# Side-chain replacements in a minibinder for a MaoC family dehydratase

The target is a MaoC family dehydratase from a Chloroflexota bacterium.

Target sequence: MGSVITDVMQSFIGAKSPPITYRVSHRDVARFNAAIRGVLPPVENDPDLEGNEAMIEANPLILRSFITAPFDPPFPEPFHDVLDGGSRFKFIRPVVAGDEITAVRKMQEIFEKSGRFGPMLFKITEVSYSDASGELVATQESTSISYGRPAGSV

Starting binder sequence: MWKLVRRVRLPGGITIIRAERNNPDGSRTTLYIIIFEKPDGSIDIYRLKKDPNTELLDFEELLEQLGLDPEKFLPYMR

Computed backbone of the complex, before any changes:
């Protein structure tokens, strides 16, 4: 006992979010690639961003814009504050205009570490991005770190 | 709303980005994004955000909590 991890939380290991499907249009690819240039500066004189390839292939980080549904029922968060613990993307093939991509998040691991300000709850999730034929296109493993003030407190 | 302030490329496929956002109360939030492009084609992304009035951890401690070497990255976060 003495842990912030409850039996209900443990029961989420292996749980999957409801699927969400995104259709990737040429316009979406163009908009995302332009937005990346506006937030992240482009590499100067990058010919791979010109012409037809820019209109067909999305920058692979477009997948970060494909949100997943919340778990149902929702995860019972124990703390108010959440720190982004990083993400790892693995790409199996490029996302291209015309793709239909289905995103599903799976709870892979839940554990606790002691921190300077009390216990921290770590959650490792994996998003699977699959195409219309069911083939995996990419994955994103993400870590969230919850800590500090108990949930529901002001 | 986010303004790009600086982008640095390091050896080994590493990019460090500093972005800033003005908050409604007149304060400023700083975001550092560290991107690792791995030889196998995978990409790791870390986002370190610090609110000037409410953050309990400094950047050294944030880097340590994320498993990132402070001696390597802190020089680019000043």
């Amino acid at each position: 006992m003495g842990s912030v991890i409850t039996d209900v939380m443990q029961s989420f290991i292996g749980a999957k979010s409801p699927p969400i499907t995104y259709r990737v249009s040429h316009r979406d690819v163009a908009r995302f690639n332009a937005a990346i240039r506006g937030v992240l500066p482009p590499v100067e004189n990058d010919p791979d961003l010109e012409g037809n390839e820019a209109m067909i292939e999305a920058n692979p980080l477009i997948l970060r814009s494909f949100i997943t549904a919340p778990f149902d029922p929702p995860f019972p968060e124990p703390f108010h504050d959440v720190l982004d613990g990083g993400s790892r993307f693995k790409f199996i093939r490029p996302v291209v205009a015309g793709d239909e991509i289905t995103a599903v998040r799976k709870m892979q691991e839940i554990f606790e570490k002691s921190g300077r300000f009390g216990p921290m709850l770590f959650k490792i999730t994996e998003v699977s991005y699959s195409d219309a034929s069911g083939e995996l296109v990419a994955t994103q493993e993400s870590t969230s770190i919850s800590y500090g003030r108990p949930a529901g407190s002001v | 709303m986010w303004k790009l302030v600086r982008r640095v490329r390091l050896p080994g496929g590493i990019t460090i980005i500093r972005a800033e956002r003005n908050n409604p109360d007149g304060s400023r939030t700083t975001l550092y994004i560290i991107i690792f492009e791995k030889p196998d084609g995978s990409i790791d992304i870390y986002r370190l955000k610090k609110d000037p009035n409410t953050e309990l951890l400094d950047f050294e401690e944030l880097l340590e909590q994320l498993g990132l070497d402070p001696e390597k990255f802190l020089p680019y976060m000043r």

All structures and binding effects here come from computed models of the complex, and none is measured.

## Variant 1

If Y to Q at position 46 is applied to the binder, predicted binding drops steeply. In the parent sequence, Y46 on strand 4 lies against target G85 and G86, whereas the variant cannot be placed reliably. Glycines leave the backbone exposed, and a broad ring probably covers it better than a flexible amide does.

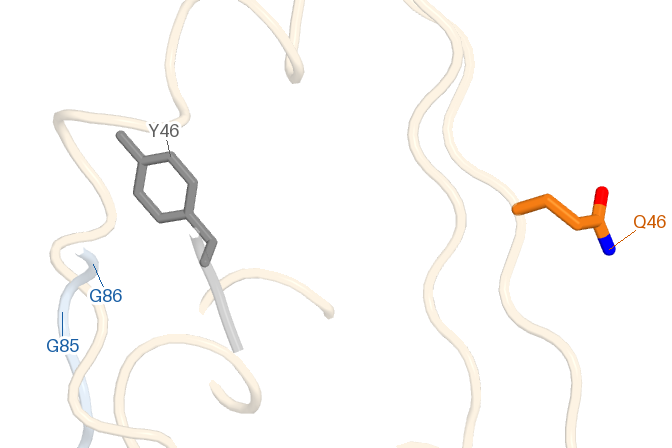
Y to Q at position 46, overlaid on the parent's pose, with the old side chain gray, the new one orange and target G85 and G86 blue. These views use one predicted model apiece and draw its polar contacts as dashes; only those that persist from model to model count as bonds in the text.

## Variant 2

Combining S to E at position 42, I to L at position 43 and I to S at position 45 severely hurts predicted binding. The parent's I43 and I45 form backbone hydrogen bonds with target F89 and S87, while their side chains meet target L61, R64, F89 and F91. No dependable pose remains. Serine may be too small and polar for this largely hydrophobic patch, though its effect is not isolated.

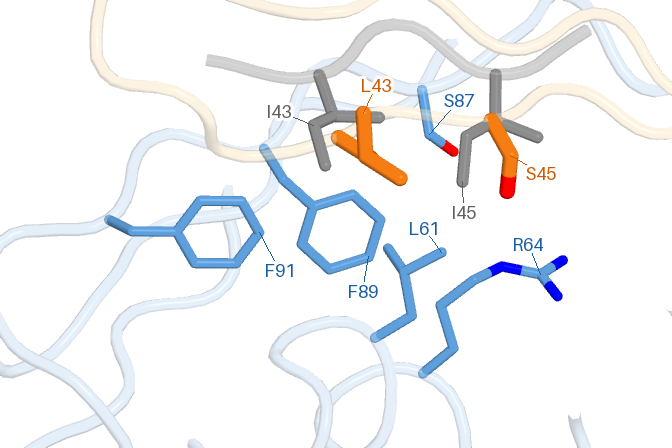
I to S at position 45 and I to L at position 43, overlaid on the parent's pose near target L61, F89 and F91.

## Variant 3

According to the prediction, R to K at position 7 makes the binder no better or worse at holding the target. R7 on strand 1 only grazes target P41, so little seems lost when lysine makes no lasting contact. Binder L56 gains contact with target Y147, but the parent sequence stays.

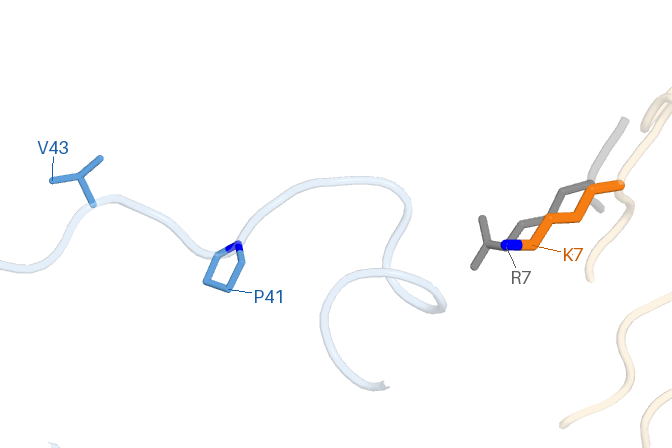
R to K at position 7, near target P41 and V43.

## Variant 4

With K to Q at position 38, D to Q at position 44 and E to F at position 55, binding is expected to fall sharply. Q38 removes a positive charge near target R88, but Q44 gives up the salt bridge to it. Hydrogen bonds from binder Q44 and S42 to that arginine apparently do not compensate. Loop position 55 has no stable contact either way, leaving the salt bridge as the likeliest cause.

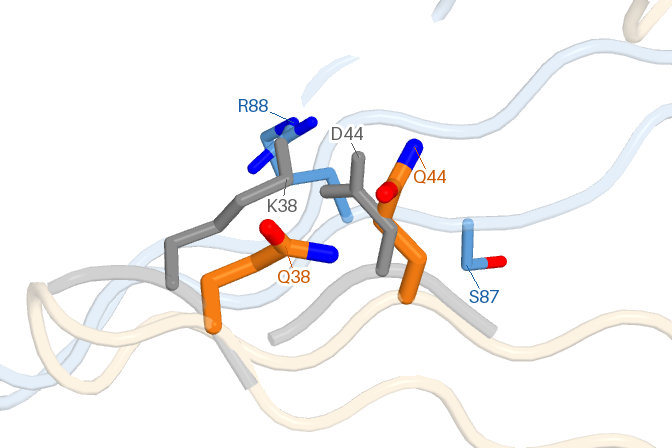
D to Q at position 44 and K to Q at position 38, beside target S87 and R88.

## Variant 5

Together, R to Y at position 7, D to A at position 44 and L to E at position 66 badly hurt modelled binding. The complex is no longer predicted with confidence. Alanine cannot form a salt bridge with target R88, and glutamate puts charge where the binder's helical L66 rests on target G85. Either could outweigh the change at peripheral R7.

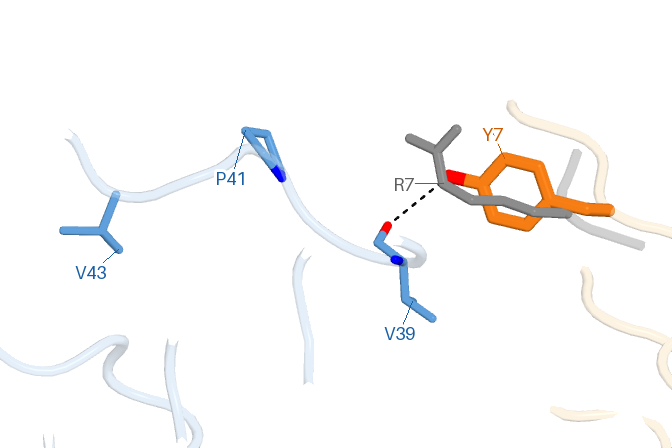
R to Y at position 7, near target V39, P41 and V43.

## Variant 6

In the prediction, L to F at position 4, Y to N at position 46 and Q to D at position 65 make the binder much worse at holding the target. The original residues touch target V39 (lightly), the glycine pair and M120, respectively, and the variant has no trustworthy pose. Losing the tyrosine may be enough, as in variant 1.

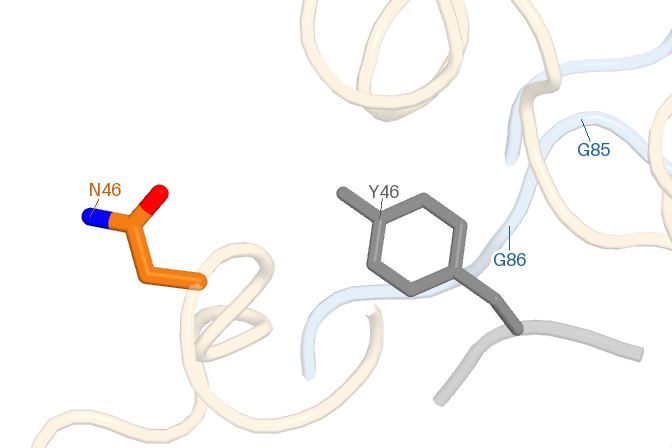
Y to N at position 46, overlaid on the parent's pose at target G85 and G86.

## Variant 7

If L to I at position 4, I to L at position 17 and Y to Q at position 46 are applied, predicted binding plunges. Placement is again uncertain. The first two are conservative replacements at residues that only brush target V39 and L40, and they fail to rescue a glutamine that is already damaging alone.

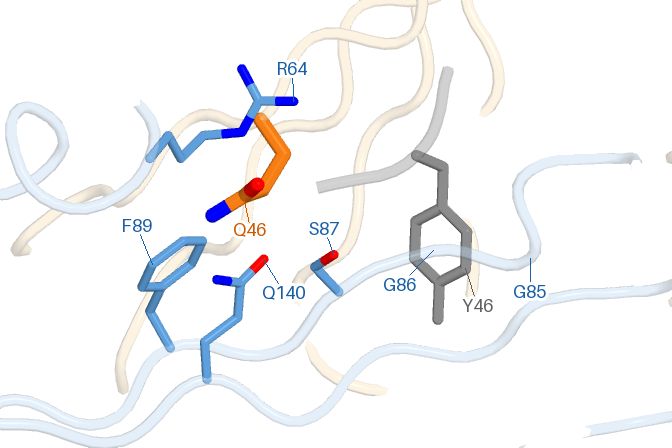
Y to Q at position 46, overlaid on the parent's pose among target R64, G85, G86, S87 and F89.

## Variant 8

The Q to V replacement at position 65 helps predicted binding. Q65 in the binder's helix leans on target M120, while valine lightly meets target L83 and I145. Binder E55 also gains a hydrogen bond to target Y147. A compact nonpolar side chain plausibly suits these hydrophobic neighbours better than an amide. V65 enters the parent sequence.

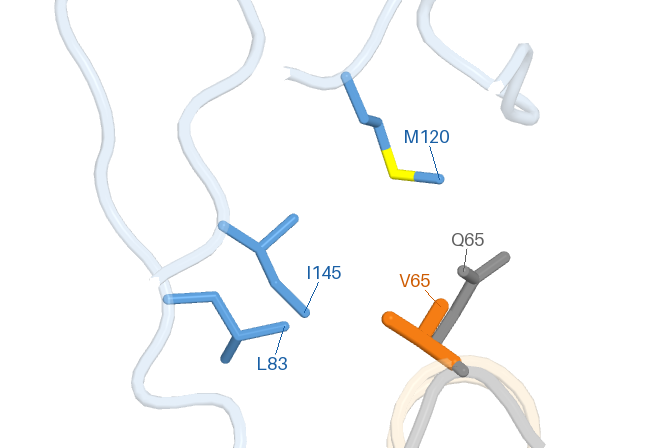
Q to V at position 65, with target L83, M120 and I145.

## Variant 9

According to the prediction, I to V at position 45 leaves the binder's hold about the same. Valine loses contact with target R64 but keeps the backbone hydrogen bond to S87 and the packing against F89. Binder R7 and I35 gain contact with target G38 and L40. A shorter branched hydrophobe seems adequate, though I45 is retained.

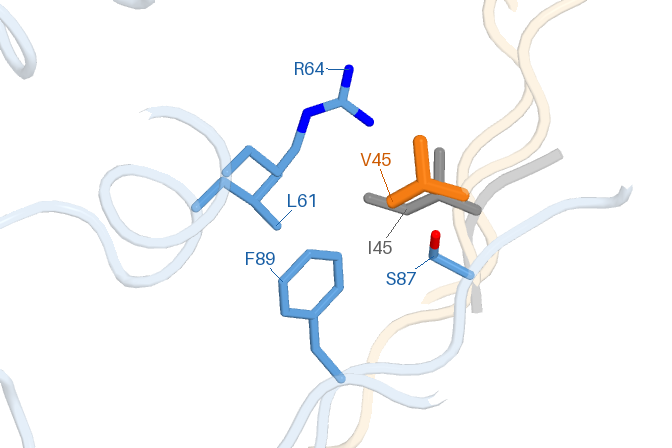
I to V at position 45, with target L61, R64, S87 and F89.

## Variant 10

If D to Y at position 44 is applied, computed binding goes far down. Aspartate lies against target R88 and pairs with its charge, while tyrosine yields no reliable complex. This lone replacement shows that the position matters, although lost charge and added bulk cannot be told apart.

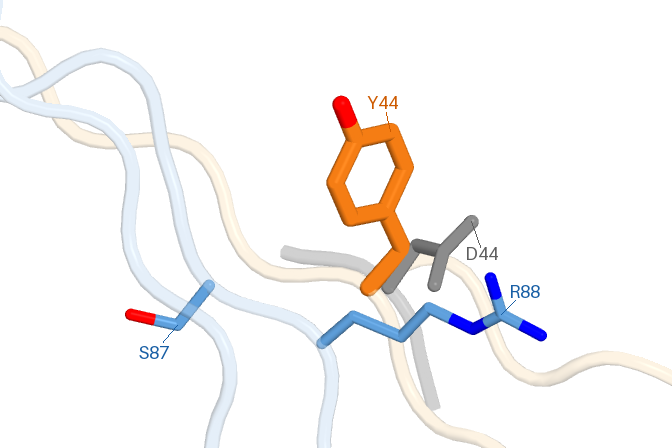
D to Y at position 44, beside target S87 and R88.

## Variant 11

The combination of S to A at position 42, E to Y at position 61 and L to I at position 62 helps predicted binding. Where serine presses on target K90, alanine just skims R88, F89 and K90. In the binder's helix, I62 keeps contact with target L83, and Y61 lies against target R116 and hydrogen-bonds to its backbone. Binder D58 takes over the salt bridge from E61, so that arginine may be held more fully. All three replacements are carried forward, with no individual credit.

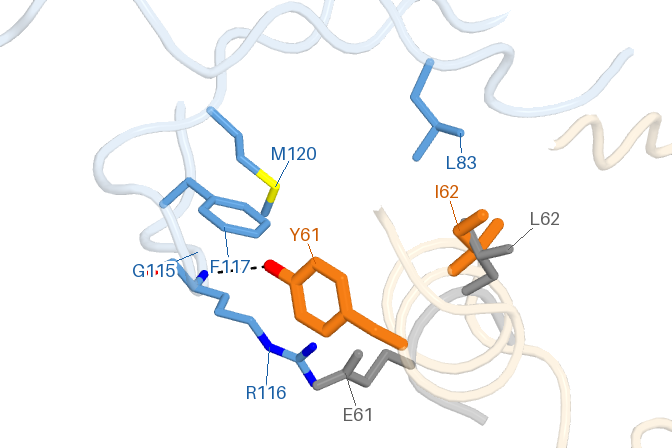
E to Y at position 61 and L to I at position 62, with target L83, R116 and F117.

## Variant 12

In the model, L to I at position 4, Y to F at position 46 and L to F at position 57 greatly weaken the binder's hold. I4 still grazes target V39, F46 still covers the glycines, and F57 adds target L83 to its contacts with F117 and Y147. Binder V65 loses the contact it has with target M120 in the current parent. These shifts do not clearly explain so large a drop, though the missing hydroxyl or a crowded loop could contribute.

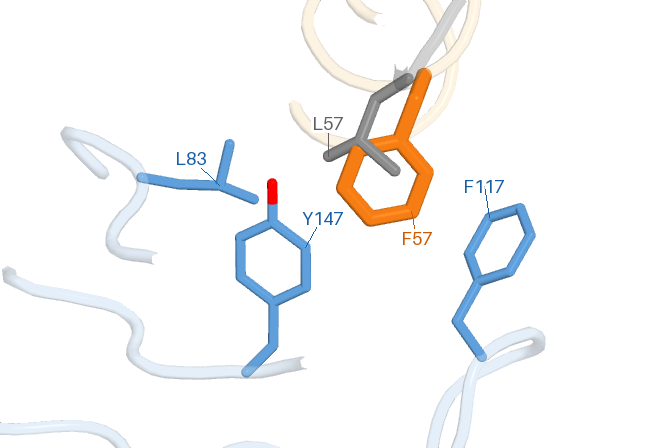
L to F at position 57, with target L83, F117 and Y147.

## Variant 13

If T to I at position 15 is applied, predicted binding stays flat. This strand 2 residue loses a faint contact with target V39, and the replacement is not kept. Binder V65 again leaves target M120, which suggests that this loss alone does not explain variant 12.

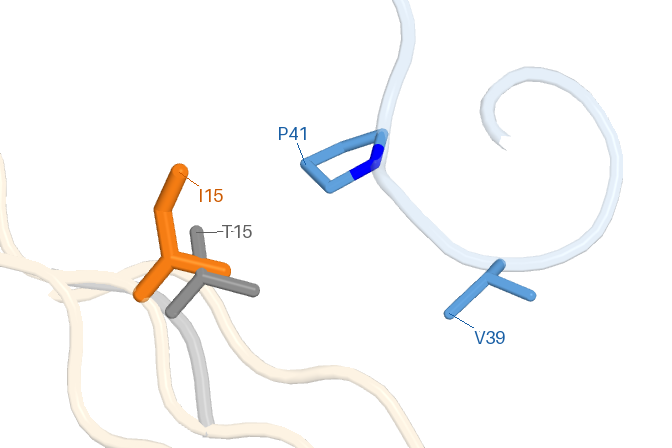
T to I at position 15, near target V39 and P41.

## Variant 14

Combining I to V at position 17, A to L at position 42 and E to D at position 55 strongly hurts predicted binding. V17 loses light contact with target V39 and L40, while L42 presses on target R88 and K90. D55 trades a slight touch on target Y147 for a place near target D81. Repulsion between these acids or bulk at position 42 may be responsible, despite binder Y61 gaining target F117.

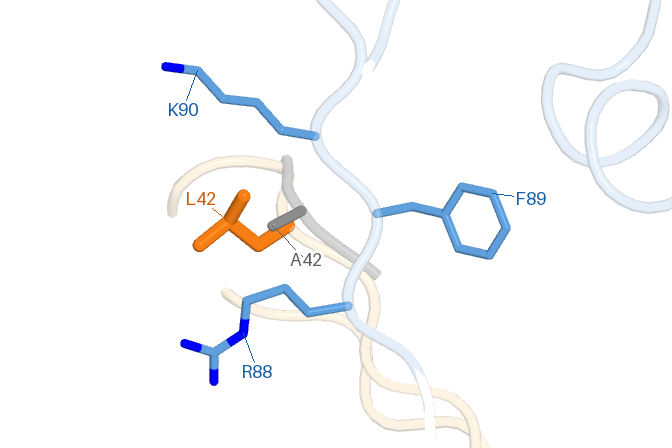
A to L at position 42, with target R88, F89 and K90.

## Variant 15

According to the prediction, R to L at position 9, D to N at position 44 and E to D at position 55 make the binder far worse at holding the target. Positions 9 and 55 lose marginal contacts with target P41 and Y147. N44 still lies against target R88, without a salt bridge. Asparagine is close to aspartate in shape, so charge is the likely issue, though D55 also appears in the previous setback.

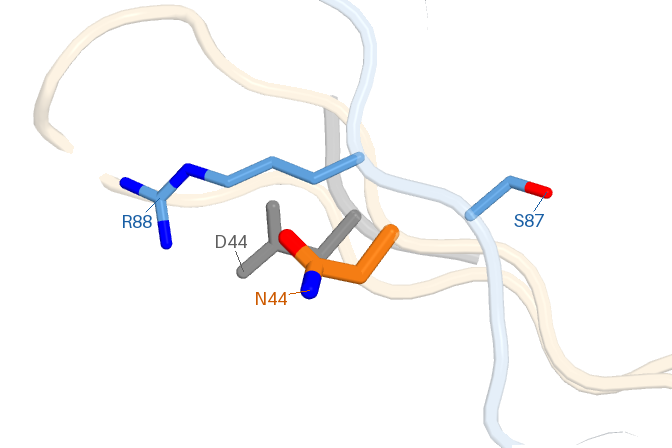
D to N at position 44, beside target S87 and R88.

## Variant 16

With R to E at position 9, A to E at position 42 and D to E at position 58, binding is expected to go down. E9 no longer brushes target P41, and E42 meets target K90 without forming a salt bridge. E58 keeps its charge yet loses the bridge to target R116, hinting that side-chain length matters in this loop.

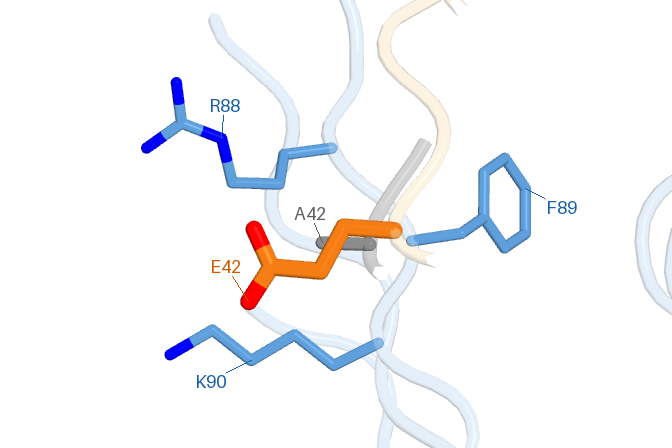
A to E at position 42, with target R88, F89 and K90.

## Variant 17

Together, E to Y at position 37, L to D at position 57 and L to V at position 66 help predicted binding. Y37 on strand 3 keeps the contact with target P41, and aromatic rings often suit proline. V66 reaches target L83 as well as G85. D57 gives up target F117 and Y147 for a light touch on R116, so the contacts explain the gain only partly. All three join the parent sequence.

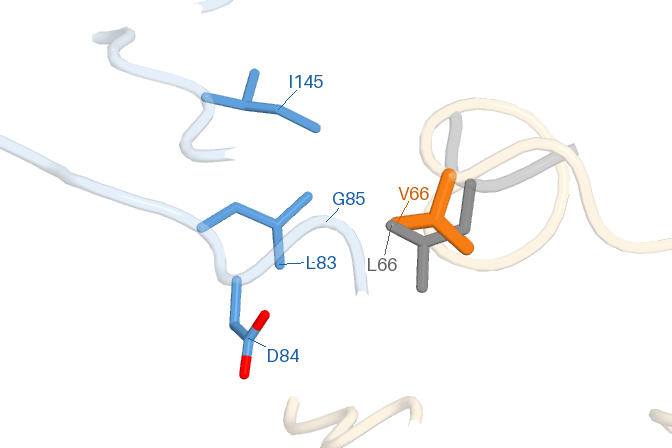
L to V at position 66, with target L83, D84, G85 and I145.

## Variant 18

According to the prediction, N to D at position 53 leaves the binder no better or worse at holding the target. Neither loop residue engages the target consistently, which probably explains the tolerance. Binder V66 loses contact with target L83 at no evident cost, and the parent sequence stands.

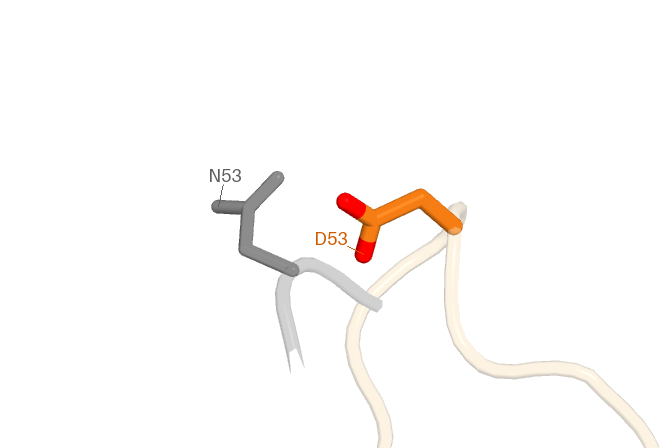
N to D at position 53, with the parent overlaid on the new pose and no target residue near enough to draw.

## What the target asks of a binder

The best design is variant 17, predicted to bind far better than the start. It carries Y37, A42, D57, Y61, I62, V65 and V66.

Final binder sequence: MWKLVRRVRLPGGITIIRAERNNPDGSRTTLYIIIFYKPDGAIDIYRLKKDPNTELDDFEYILEVVGLDPEKFLPYMR

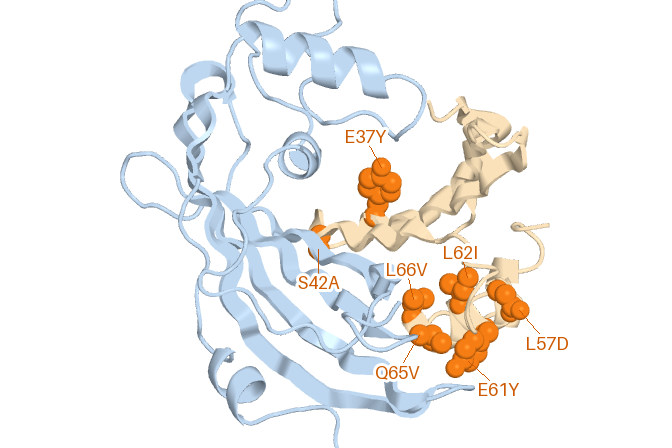
The final complex, with the target pale blue, the binder pale orange and side chains that differ from the start as orange spheres.

The predictions favor a binder strand that pairs with the backbone of target S87 and F89. It needs branched hydrophobes at positions 43 and 45 against target L61, F89 and F91, aspartate at 44 for target R88, and tyrosine at 46 over target G85 and G86.

In the helix, they favor valine at 65 near target L83 and M120. Combined replacements also support valine at 66, a small residue at 42, and binder Y61 and D58 around target R116. Single replacements at peripheral positions 7, 15 and 53 make little difference.

The predictions argue most strongly against replacing D44 or Y46. With less certainty, they also discourage serine at 45, larger side chains at 42, aspartate at 55 and a longer acid at 58.